# An antibody interface on phosphopantetheine adenylyltransferase

The target was phosphopantetheine adenylyltransferase from Williamsoniiplasma, an enzyme of coenzyme A biosynthesis. Its site comprised one face of a helix, a neighbouring strand and nearby loops.

Target sequence: MLEKQKIMFAGSFDPMHQGHLALIHRALKFFDQVVIVVTNNPEKTDQTDVDIRVQQIQTLIQNNPNIEIMINQNQLTIDFAQMHNLKFLLRGVRNIEDFSFEVEMAQANKILNPNIETIILISDAEDAKISSRFIQQIDKIRKK

Starting antibody Fv: VH: QVQLLESGAVLARPGTSVKISCKASGFTLTKAIMHWVKQRPGQGLEWIGGNYAGNDLVMYDPKFQGRVTITADTSTSTVFMELSSLRSEDTAVYYCARSKRLSFAYWGQGTLVTVSS VL: DIQMTQSPSSLSASVGDRVTITCKASQDITYFLSWYQQKPEKAPKSLIYYASNLADGVPSRFSGSGSGTDYTLTISSLQPEDFATYYCLQSKTPPRTFGGGTKVEIK

This is the structural model for those sequences.
């Protein structure tokens, strides 16, 4: 019996942008489903209404059956994941600063719930700074 | 205070059109999704469609597609619903509603449309 | 389209009774369900959003629960002002669809 492997991608998504969508589609290369979890803090008054954020996500995912949307009403990410039997968390990193932060969060989450793993994907070039010198080094190696 | 004030009752003949207004106050129309709901006398609720004026998104229930047009005028904070080719089964109360947190949190008082020959 | 089957269609109960109303969706709606109360000649009023969250100003005797395809509205101790018709609404997939309604009558 094949069990569907799911990964949770949580955030405020205010709004979700193409960088987020790219991470989701890359995660679908390794997972059967991505569960988008829109974090909604009911005490915040300056965030876009969750209805609008959900509607915008629905437009971006175009009824893809492998992508689901859920709302997290101010629970800890790892508690939400456990409640919904989601064992993997998806994060994206653009640079070293992001990576340092995500490592700390992943370590904290692992202490809080050792059954939940964090999967970090490195953002596409459009979302990251790549020096022209580094690209030139790659070009040199490939031409040889 | 969020308020939704609908236009008054309408008596219409079959085959004509009706346009109902819903004036919103207490919030910015471009930051909300607005909906229209039909209720025939003694019957349940039916979703007609909705719009998000912030990006001009409009959605319709397929059974109303082609006969209903939902529009907004953000300068007057008003949403409109026009229903064409009226039939007797269009006799109903029509509500506008604002959604919040995935529910219709605020409702207009309803507009009675009566279609009679 | 997602069909919402609401039951019962009507019920009678005494003040103080526990009342339970159910909605069953034709497919998983992942908590995208809301509940409404409508009194005669009045607009509906929101009671519950996202399956289990109490709308502003709604008495705590109202509660929502459920998951997947099966959702429940409970009134823990029925009051005279609770006589009304109750509707569920799924908002997972357009078109948004209401249940058929449950008329609650007070004995």
């Amino acid at each position: 019996m094949l069990e569907k492997q799911k990964i949770m991608f949580a955030g405020s998504f205010d709004p979700m942008h193409q960088g987020h969508l790219a991470l989701i589609h890359r995660a679908l290369k390794f997972f059967d489903q991505v569960v988008i979890v829109v974090t909604n803090n009911p005490e915040k008054t300056d965030q876009t209404d969750v209805d609008i954020r959900v509607q915008q996500i629905q437009t971006l995912i175009q009824n893809n059956p492998n992508i689901e949307i859920m709302i997290n009403q101010n629970q800890l990410t790892i508690d939400f994941a456990q409640m919904h039997n989601l064992k993997f968390l998806l994060r994206g990193v653009r640079n070293i600063e992001d990576f340092s932060f995500e490592v700390e969060m992943a370590q904290a989450n692992k202490i809080l719930n050792p059954n939940i793993e964090t999967i970090i994907l490195i953002s596409d070039a459009e979302d990251a700074k790549i020096s022209s010198r580094f690209i030139q080094q790659i070009d040199k190696i490939r031409k040889k | 205070q969020v308020q939704l004030l609908e236009s008054g009752a309408v008596l219409a003949r079959p085959g004509t059109s009706v346009k109902i207004s819903c004036k919103a106050s207490g919030f910015t129309l471009t930051k909300a999704i607005m909906h229209w709901v039909k209720q025939r006398p003694g019957q349940g609720l039916e979703w007609i469609g909705g719009n998000y004026a912030g990006n001009d998104l409009v959605m319709y229930d397929p059974k109303f597609q082609g006969r209903v047009t939902i529009t907004a005028d953000t300068s007057t904070s008003t949403v409109f619903m026009e229903l064409s080719s009226l039939r007797s089964e269009d006799t109903a109360v029509y509500y506008c509603a604002r959604s919040k947190r995935l529910s219709f949190a605020y409702w207009g008082q309803g507009t009675l449309v009566t279609v009679s020959s | 389209d997602i069909q919402m089957t609401q039951s019962p269609s009507s019920l009678s109960a005494s003040v103080g009774d526990r009342v339970t109303i159910t909605c069953k969706a034709s497919q998983d709606i992942t908590y995208f369900l809301s509940w409404y109360q409508q009194k005669p000649e009045k607009a509906p009023k929101s009671l519950i959003y996202y399956a289990s969250n109490l709308a502003d100003g709604v008495p705590s005797r109202f509660s929502g629960s459920g998951s997947g395809t099966d959702y429940t509205l409970t009134i823990s101790s029925l009051q005279p002002e609770d006589f009304a018709t109750y509707y569920c609404l799924q908002s997972k997939t357009p078109p948004r669809t209401f249940g058929g309604g449950t008329k609650v009558e007070i004995k």

All structures and outcomes here were predicted by a model, and none was measured. Numbering runs sequentially along each chain. Antibody residues are marked heavy or light, and unmarked residues are the target's. Each trial was compared with the template, the best design up to that point.

## The light-chain loops and heavy position 52

Trial 1 made the replacement light Arg96Gln, at a CDR3 arginine with no lasting hold on the target. In short, binding was likely better, and the variant became the template. The glutamine made no lasting contact either, and heavy Leu102 lost touch with Val54, so the contacts did not explain the gain.

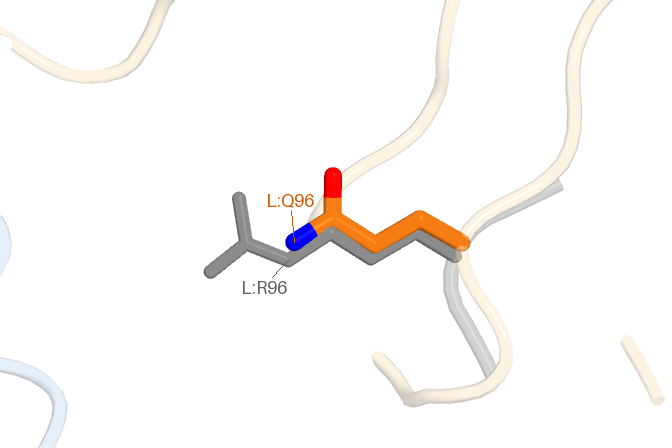
Light Arg96Gln, with no target residue near enough to draw; close-ups show old side chains in gray, new ones in orange and target residues in blue. In every panel, a dashed line is a polar contact in that particular model; a bond that most other predictions lack is treated as absent in the text.

Trial 2 combined heavy Tyr52Gln + light Phe32Trp. The CDR2 tyrosine had rested against Ile52, and the CDR1 phenylalanine against Val54 and Ile69. When the pair entered the template, predicted binding weakened. Both new residues kept those partners, the tryptophan added a hydrogen bond to the Ile69 backbone, and light Tyr31 gained one to His84. Poorer nonpolar fit at either position may have outweighed these bonds.

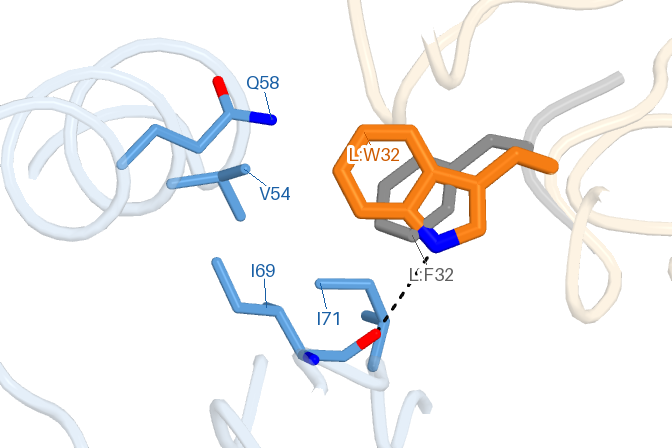
Light Phe32Trp with target Val54, Gln58, Ile69 and Ile71.

Trial 3 tested heavy Tyr52Phe + light Thr30Tyr, where the old residues touched Ile52 and Glu68 respectively. The variant likely ranked alongside the template, which was retained. Both contacts persisted, suggesting that the hydroxyl of heavy Tyr52 was dispensable, although opposing effects could have cancelled.

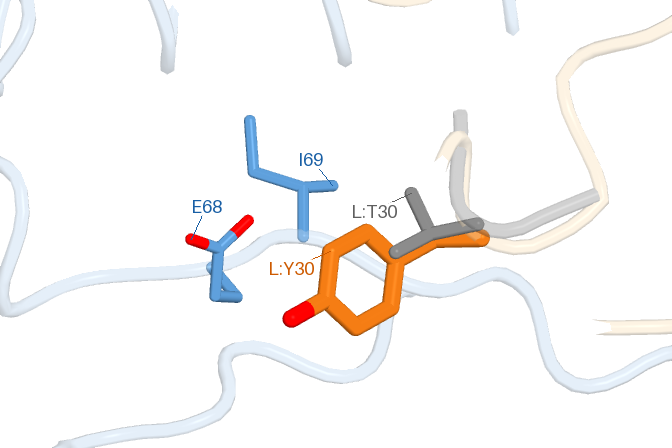
Light Thr30Tyr with target Glu68 and Ile69.

## Heavy CDR3 and its light-chain neighbours

Trial 4 introduced heavy Arg98Gln + heavy Ser99Asp. The arginine had formed a salt bridge with Asp49, and the serine a hydrogen bond with Asp51. Predicted binding went down sharply, and the pair was dropped. The salt bridge vanished, and the new aspartate lay against Asp51. Removing a positive charge and adding a negative one probably suited this acidic patch poorly.

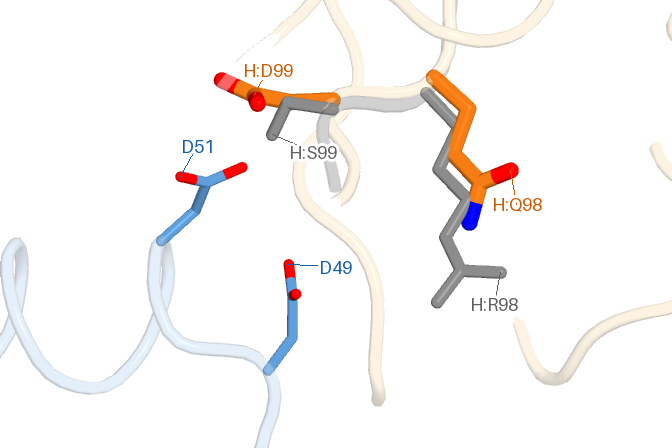
Heavy Arg98Gln + heavy Ser99Asp with target Asp49 and Asp51.

Trial 5 paired heavy Arg101Asp + light Tyr31Val. The arginine's backbone had bonded to Asp51, while the tyrosine lay against Met70 and His84. The predicted direction was steeply downward. The backbone bond survived, but the valine fell short of the target, and light Tyr50 lost its bond to the Ile71 backbone while gaining contact with Gln73. Lost aromatic packing and an acid near Asp51 were both plausible causes.

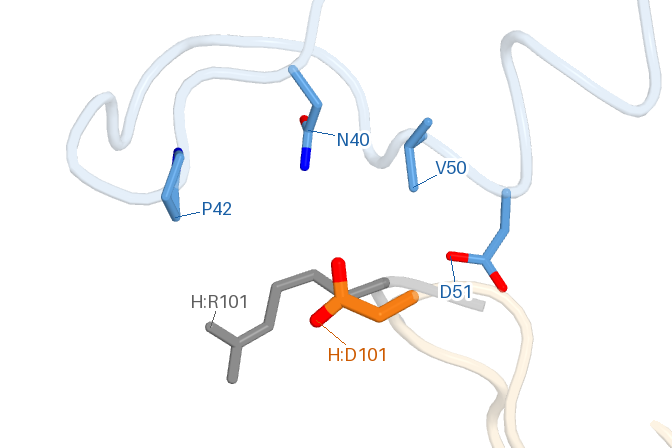
Heavy Arg101Asp with target Asn40, Pro42, Val50 and Asp51.

Trial 6 made heavy Leu102Lys + light Tyr50Ala. The leucine had nestled among Val50, Asp51 and Ile71, its backbone bonded to Asp51. The CDR2 tyrosine had touched Ile71 and bonded to its backbone. Put briefly, binding was likely far worse. The variant could not be placed reliably, so its contacts were unknown. Charging one residue and truncating the other probably dismantled the nonpolar cover over Ile71.

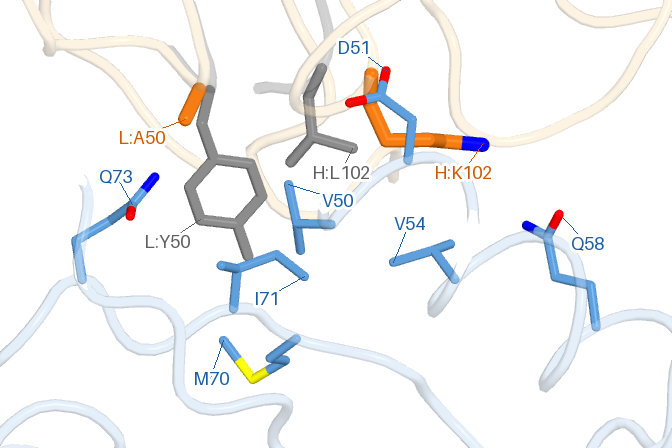
Heavy Leu102Lys + light Tyr50Ala, laid onto the template's pose, with target Val50, Asp51, Val54, Gln58, Met70, Ile71 and Gln73.

Trial 7 tried heavy Arg101Lys + light Tyr31Arg, revisiting the backbone bond to Asp51 and the ring against Met70 and His84. Once these were introduced, modelled binding weakened, and the template stood. The backbone bond held and heavy Lys100 gained a salt bridge with Asp49, but light Arg31 found no stable partner. Since heavy position 101 stayed positive, the missing ring was a plausible cause, though neither replacement was tested alone.

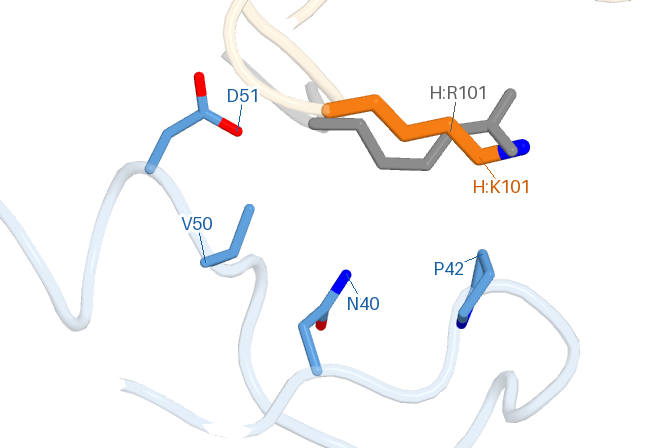
Heavy Arg101Lys with target Asn40, Pro42, Val50 and Asp51.

## The face of the target helix

Trial 8 combined heavy Ile33Trp + light Ser91Gly. The CDR1 isoleucine had touched Asp51, Ile52 and Gln55, while the CDR3 serine had no persistent contact. The variant likely ranked far above the template and replaced it.

The pose shifted. The tryptophan lay along Ile52, Gln55, Gln56 and Thr59 and hydrogen-bonded to the Ile52 backbone, while the glycine's backbone bonded to Gln58. Heavy His35 gained a bond to Gln55, heavy Leu57 moved from Gln55 to Gln56, and heavy Met59 reached Thr59. Heavy Arg101 lost its bond to Asp51, and light Tyr31 left Met70. The broad indole probably covered successive helical turns, and glycine may have made room for the shift, but their contributions could not be separated.

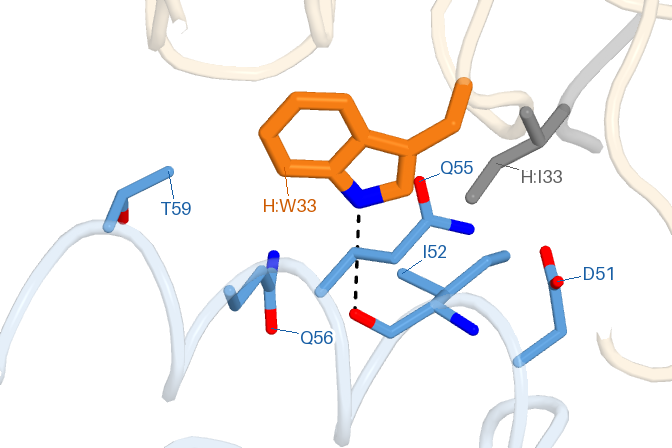
Heavy Ile33Trp with target Asp51, Ile52, Gln55, Gln56 and Thr59.

Trial 9 made heavy Asn55Gly + heavy Leu57Val in CDR2, where the asparagine had grazed Gln56 and the leucine had rested on it. Expected binding fell steeply. The glycine made no lasting contact, and the valine only brushed Gln55. The pose shifted, restoring bonds from heavy Arg98 to Asp49 and heavy Arg101 to Asp51, but heavy Trp33 lost Gln56, Thr59 and its bond to Ile52. The longer side chains may have helped seat the indole.

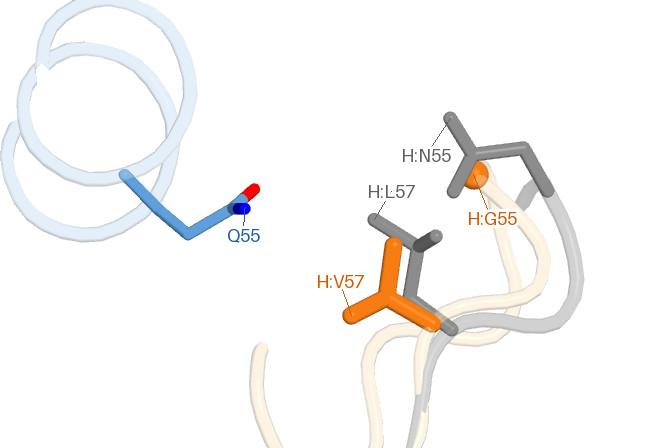
Heavy Asn55Gly + heavy Leu57Val with target Gln55, the template laid onto the new pose.

Trial 10 introduced heavy Trp33Val + heavy Met59Asn, replacing the indole that spanned Ile52 to Thr59 and the methionine against Thr59. The computed trend was strongly downward. The valine touched Asp51, Ile52 and Gln55, as the original isoleucine had, and the asparagine merely skimmed Gln55. Heavy His35 and heavy Ser99 lost their bonds to Gln55. Renewed contacts around Asp49 to Asp51 apparently could not offset the reduced coverage of the helix.

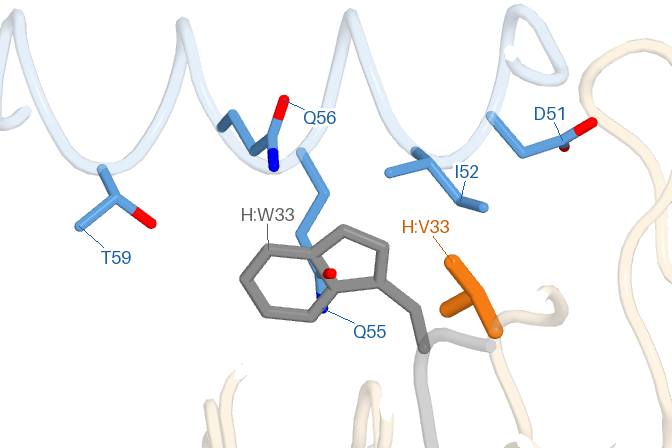
Heavy Trp33Val with target Asp51, Ile52, Gln55, Gln56 and Thr59.

## Across the helix and strand

Trial 11 tested heavy Ser99His + light Lys92Phe. The serine had bonded to Asp51 and Gln55. The CDR3 lysine had formed a salt bridge with Glu68 and bonded to the Ile69 backbone, with its own backbone holding Gln58. The verdict was likely far worse binding. Gln55 and Gln58 remained bonded, but the salt bridge and these residues' bonds to Asp51 and Ile69 disappeared, and heavy Leu102 also lost its bond to Asp51. Histidine may have been too bulky, and phenylalanine touched Glu68 without answering its charge.

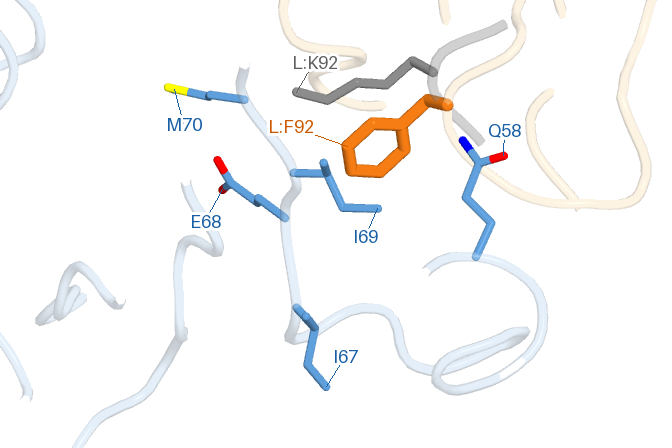
Light Lys92Phe with target Gln58, Ile67, Glu68, Ile69 and Met70.

Trial 12 paired heavy Tyr52Arg + heavy Met59Phe, whose old side chains met Ile52 and Thr59 respectively. With both in the template, predicted binding was greatly weakened. No dependable placement emerged. A charge beside Ile52 or a rigid ring in place of flexible methionine could have been responsible.

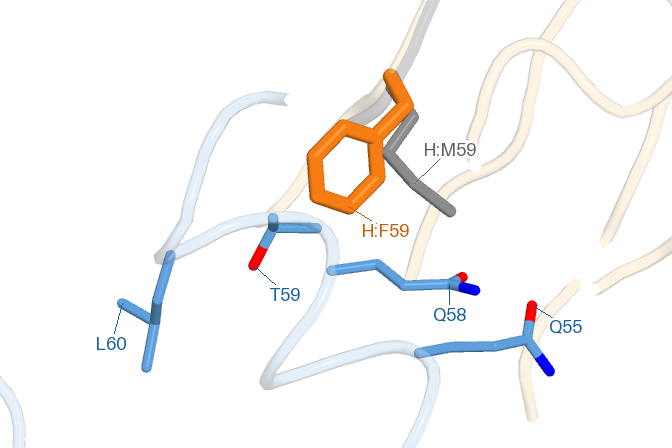
Heavy Met59Phe, laid onto the template's pose, with target Gln55, Gln58, Thr59 and Leu60.

Trial 13 made heavy Leu57Gln + heavy Leu102Ile. The first leucine had touched Gln56, and the second Asp51, Val54 and Ile71. The variant likely ranked far below the template. The isoleucine preserved its predecessor's contacts, whereas the glutamine only brushed Thr59. As in trial 9, heavy Trp33 lost Gln56, Thr59 and its bond to Ile52. This recurrence suggested that heavy Leu57 supported the indole, although a cost from isoleucine's branching remained possible.

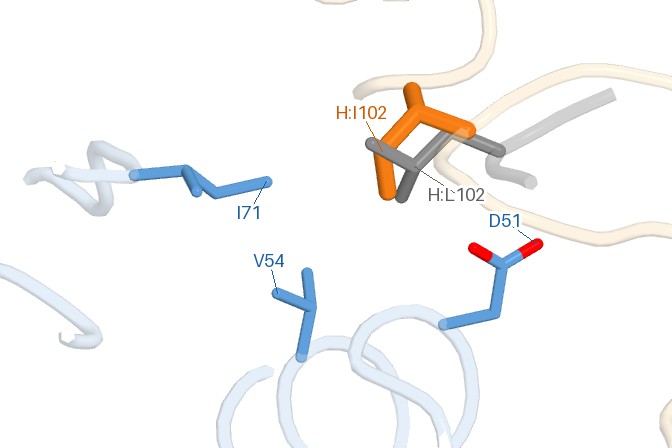
Heavy Leu102Ile with target Asp51, Val54 and Ile71.

Trial 14 made heavy Tyr52Lys alone, replacing the ring against Ile52. Predicted binding dropped markedly. Lysine still touched Ile52, but heavy Trp33 lost Gln56. Together with the earlier glutamine, phenylalanine and arginine variants, this suggested a preference for an aromatic face over a flexible polar chain.

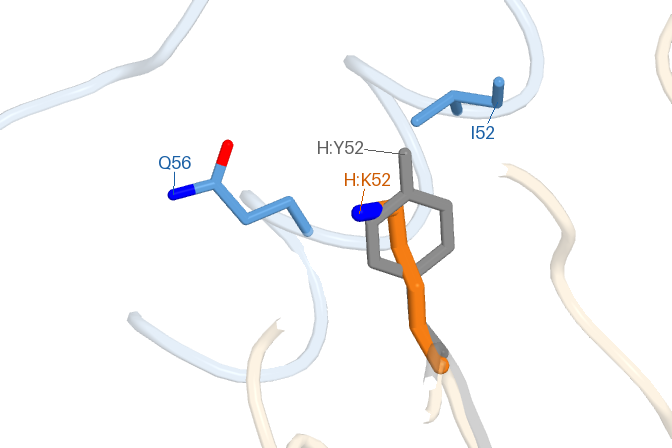
Heavy Tyr52Lys with target Ile52 and Gln56.

Trial 15 made light Phe32Tyr, at a ring that touched Val54, Ile69, Met70 and Ile71. The modelled direction was sharply downward. Tyrosine bonded to the Ile69 backbone but kept its packing only with Val54. Heavy Leu102 lost Ile71, and light Lys92 lost its bond to Ile69. Like the tryptophan of trial 2, a larger ring with a polar group probably fitted this patch less well despite its new bond.

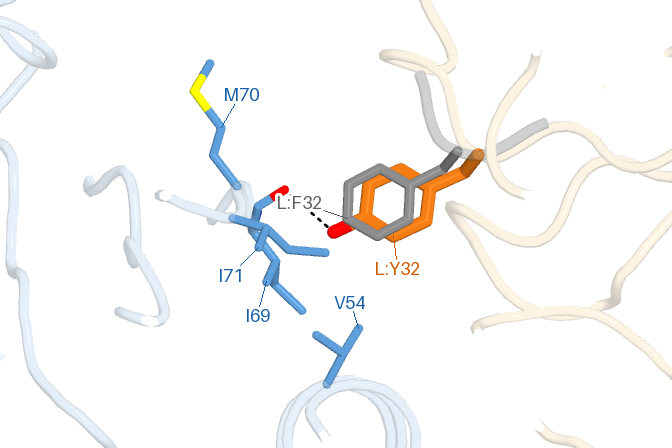
Light Phe32Tyr with target Val54, Ile69, Met70 and Ile71.

## What the target wants

The best design came from trial 8 and carried heavy Ile33Trp + light Ser91Gly + light Arg96Gln. It was predicted to bind far better than the starting antibody, with a confidently modelled interface.

Final sequence: VH: QVQLLESGAVLARPGTSVKISCKASGFTLTKAWMHWVKQRPGQGLEWIGGNYAGNDLVMYDPKFQGRVTITADTSTSTVFMELSSLRSEDTAVYYCARSKRLSFAYWGQGTLVTVSS VL: DIQMTQSPSSLSASVGDRVTITCKASQDITYFLSWYQQKPEKAPKSLIYYASNLADGVPSRFSGSGSGTDYTLTISSLQPEDFATYYCLQGKTPPQTFGGGTKVEIK

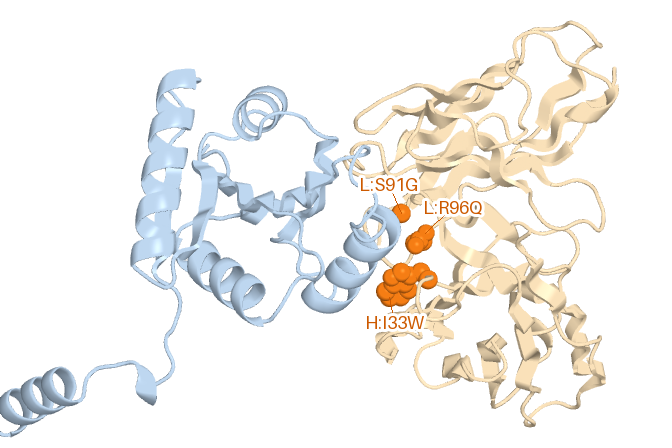
The final complex, with the target pale blue, the antibody pale orange and side chains that differ from the start as orange spheres.

Along the helix, the predictions favored heavy Trp33 together with light Gly91, whose backbone met Gln58. Around the indole they favored an aromatic ring at heavy 52, leucine at heavy 57 and methionine at heavy 59, with heavy His35 and the small heavy Ser99 bonding to Gln55. The nonpolar surface around Val54 and Ile71 suited heavy Leu102, light Phe32 and light Tyr50, while Glu68 suited the positive light Lys92. Glutamine was preferred to arginine at light 96, for reasons unseen. Several of these preferences rested on paired replacements.

The predictions argued against acids near Asp49 and Asp51, polar chains facing Ile52, shorter side chains along the helix, removing the ring of light Tyr31, and trading the packing of light Phe32 for an extra hydrogen bond.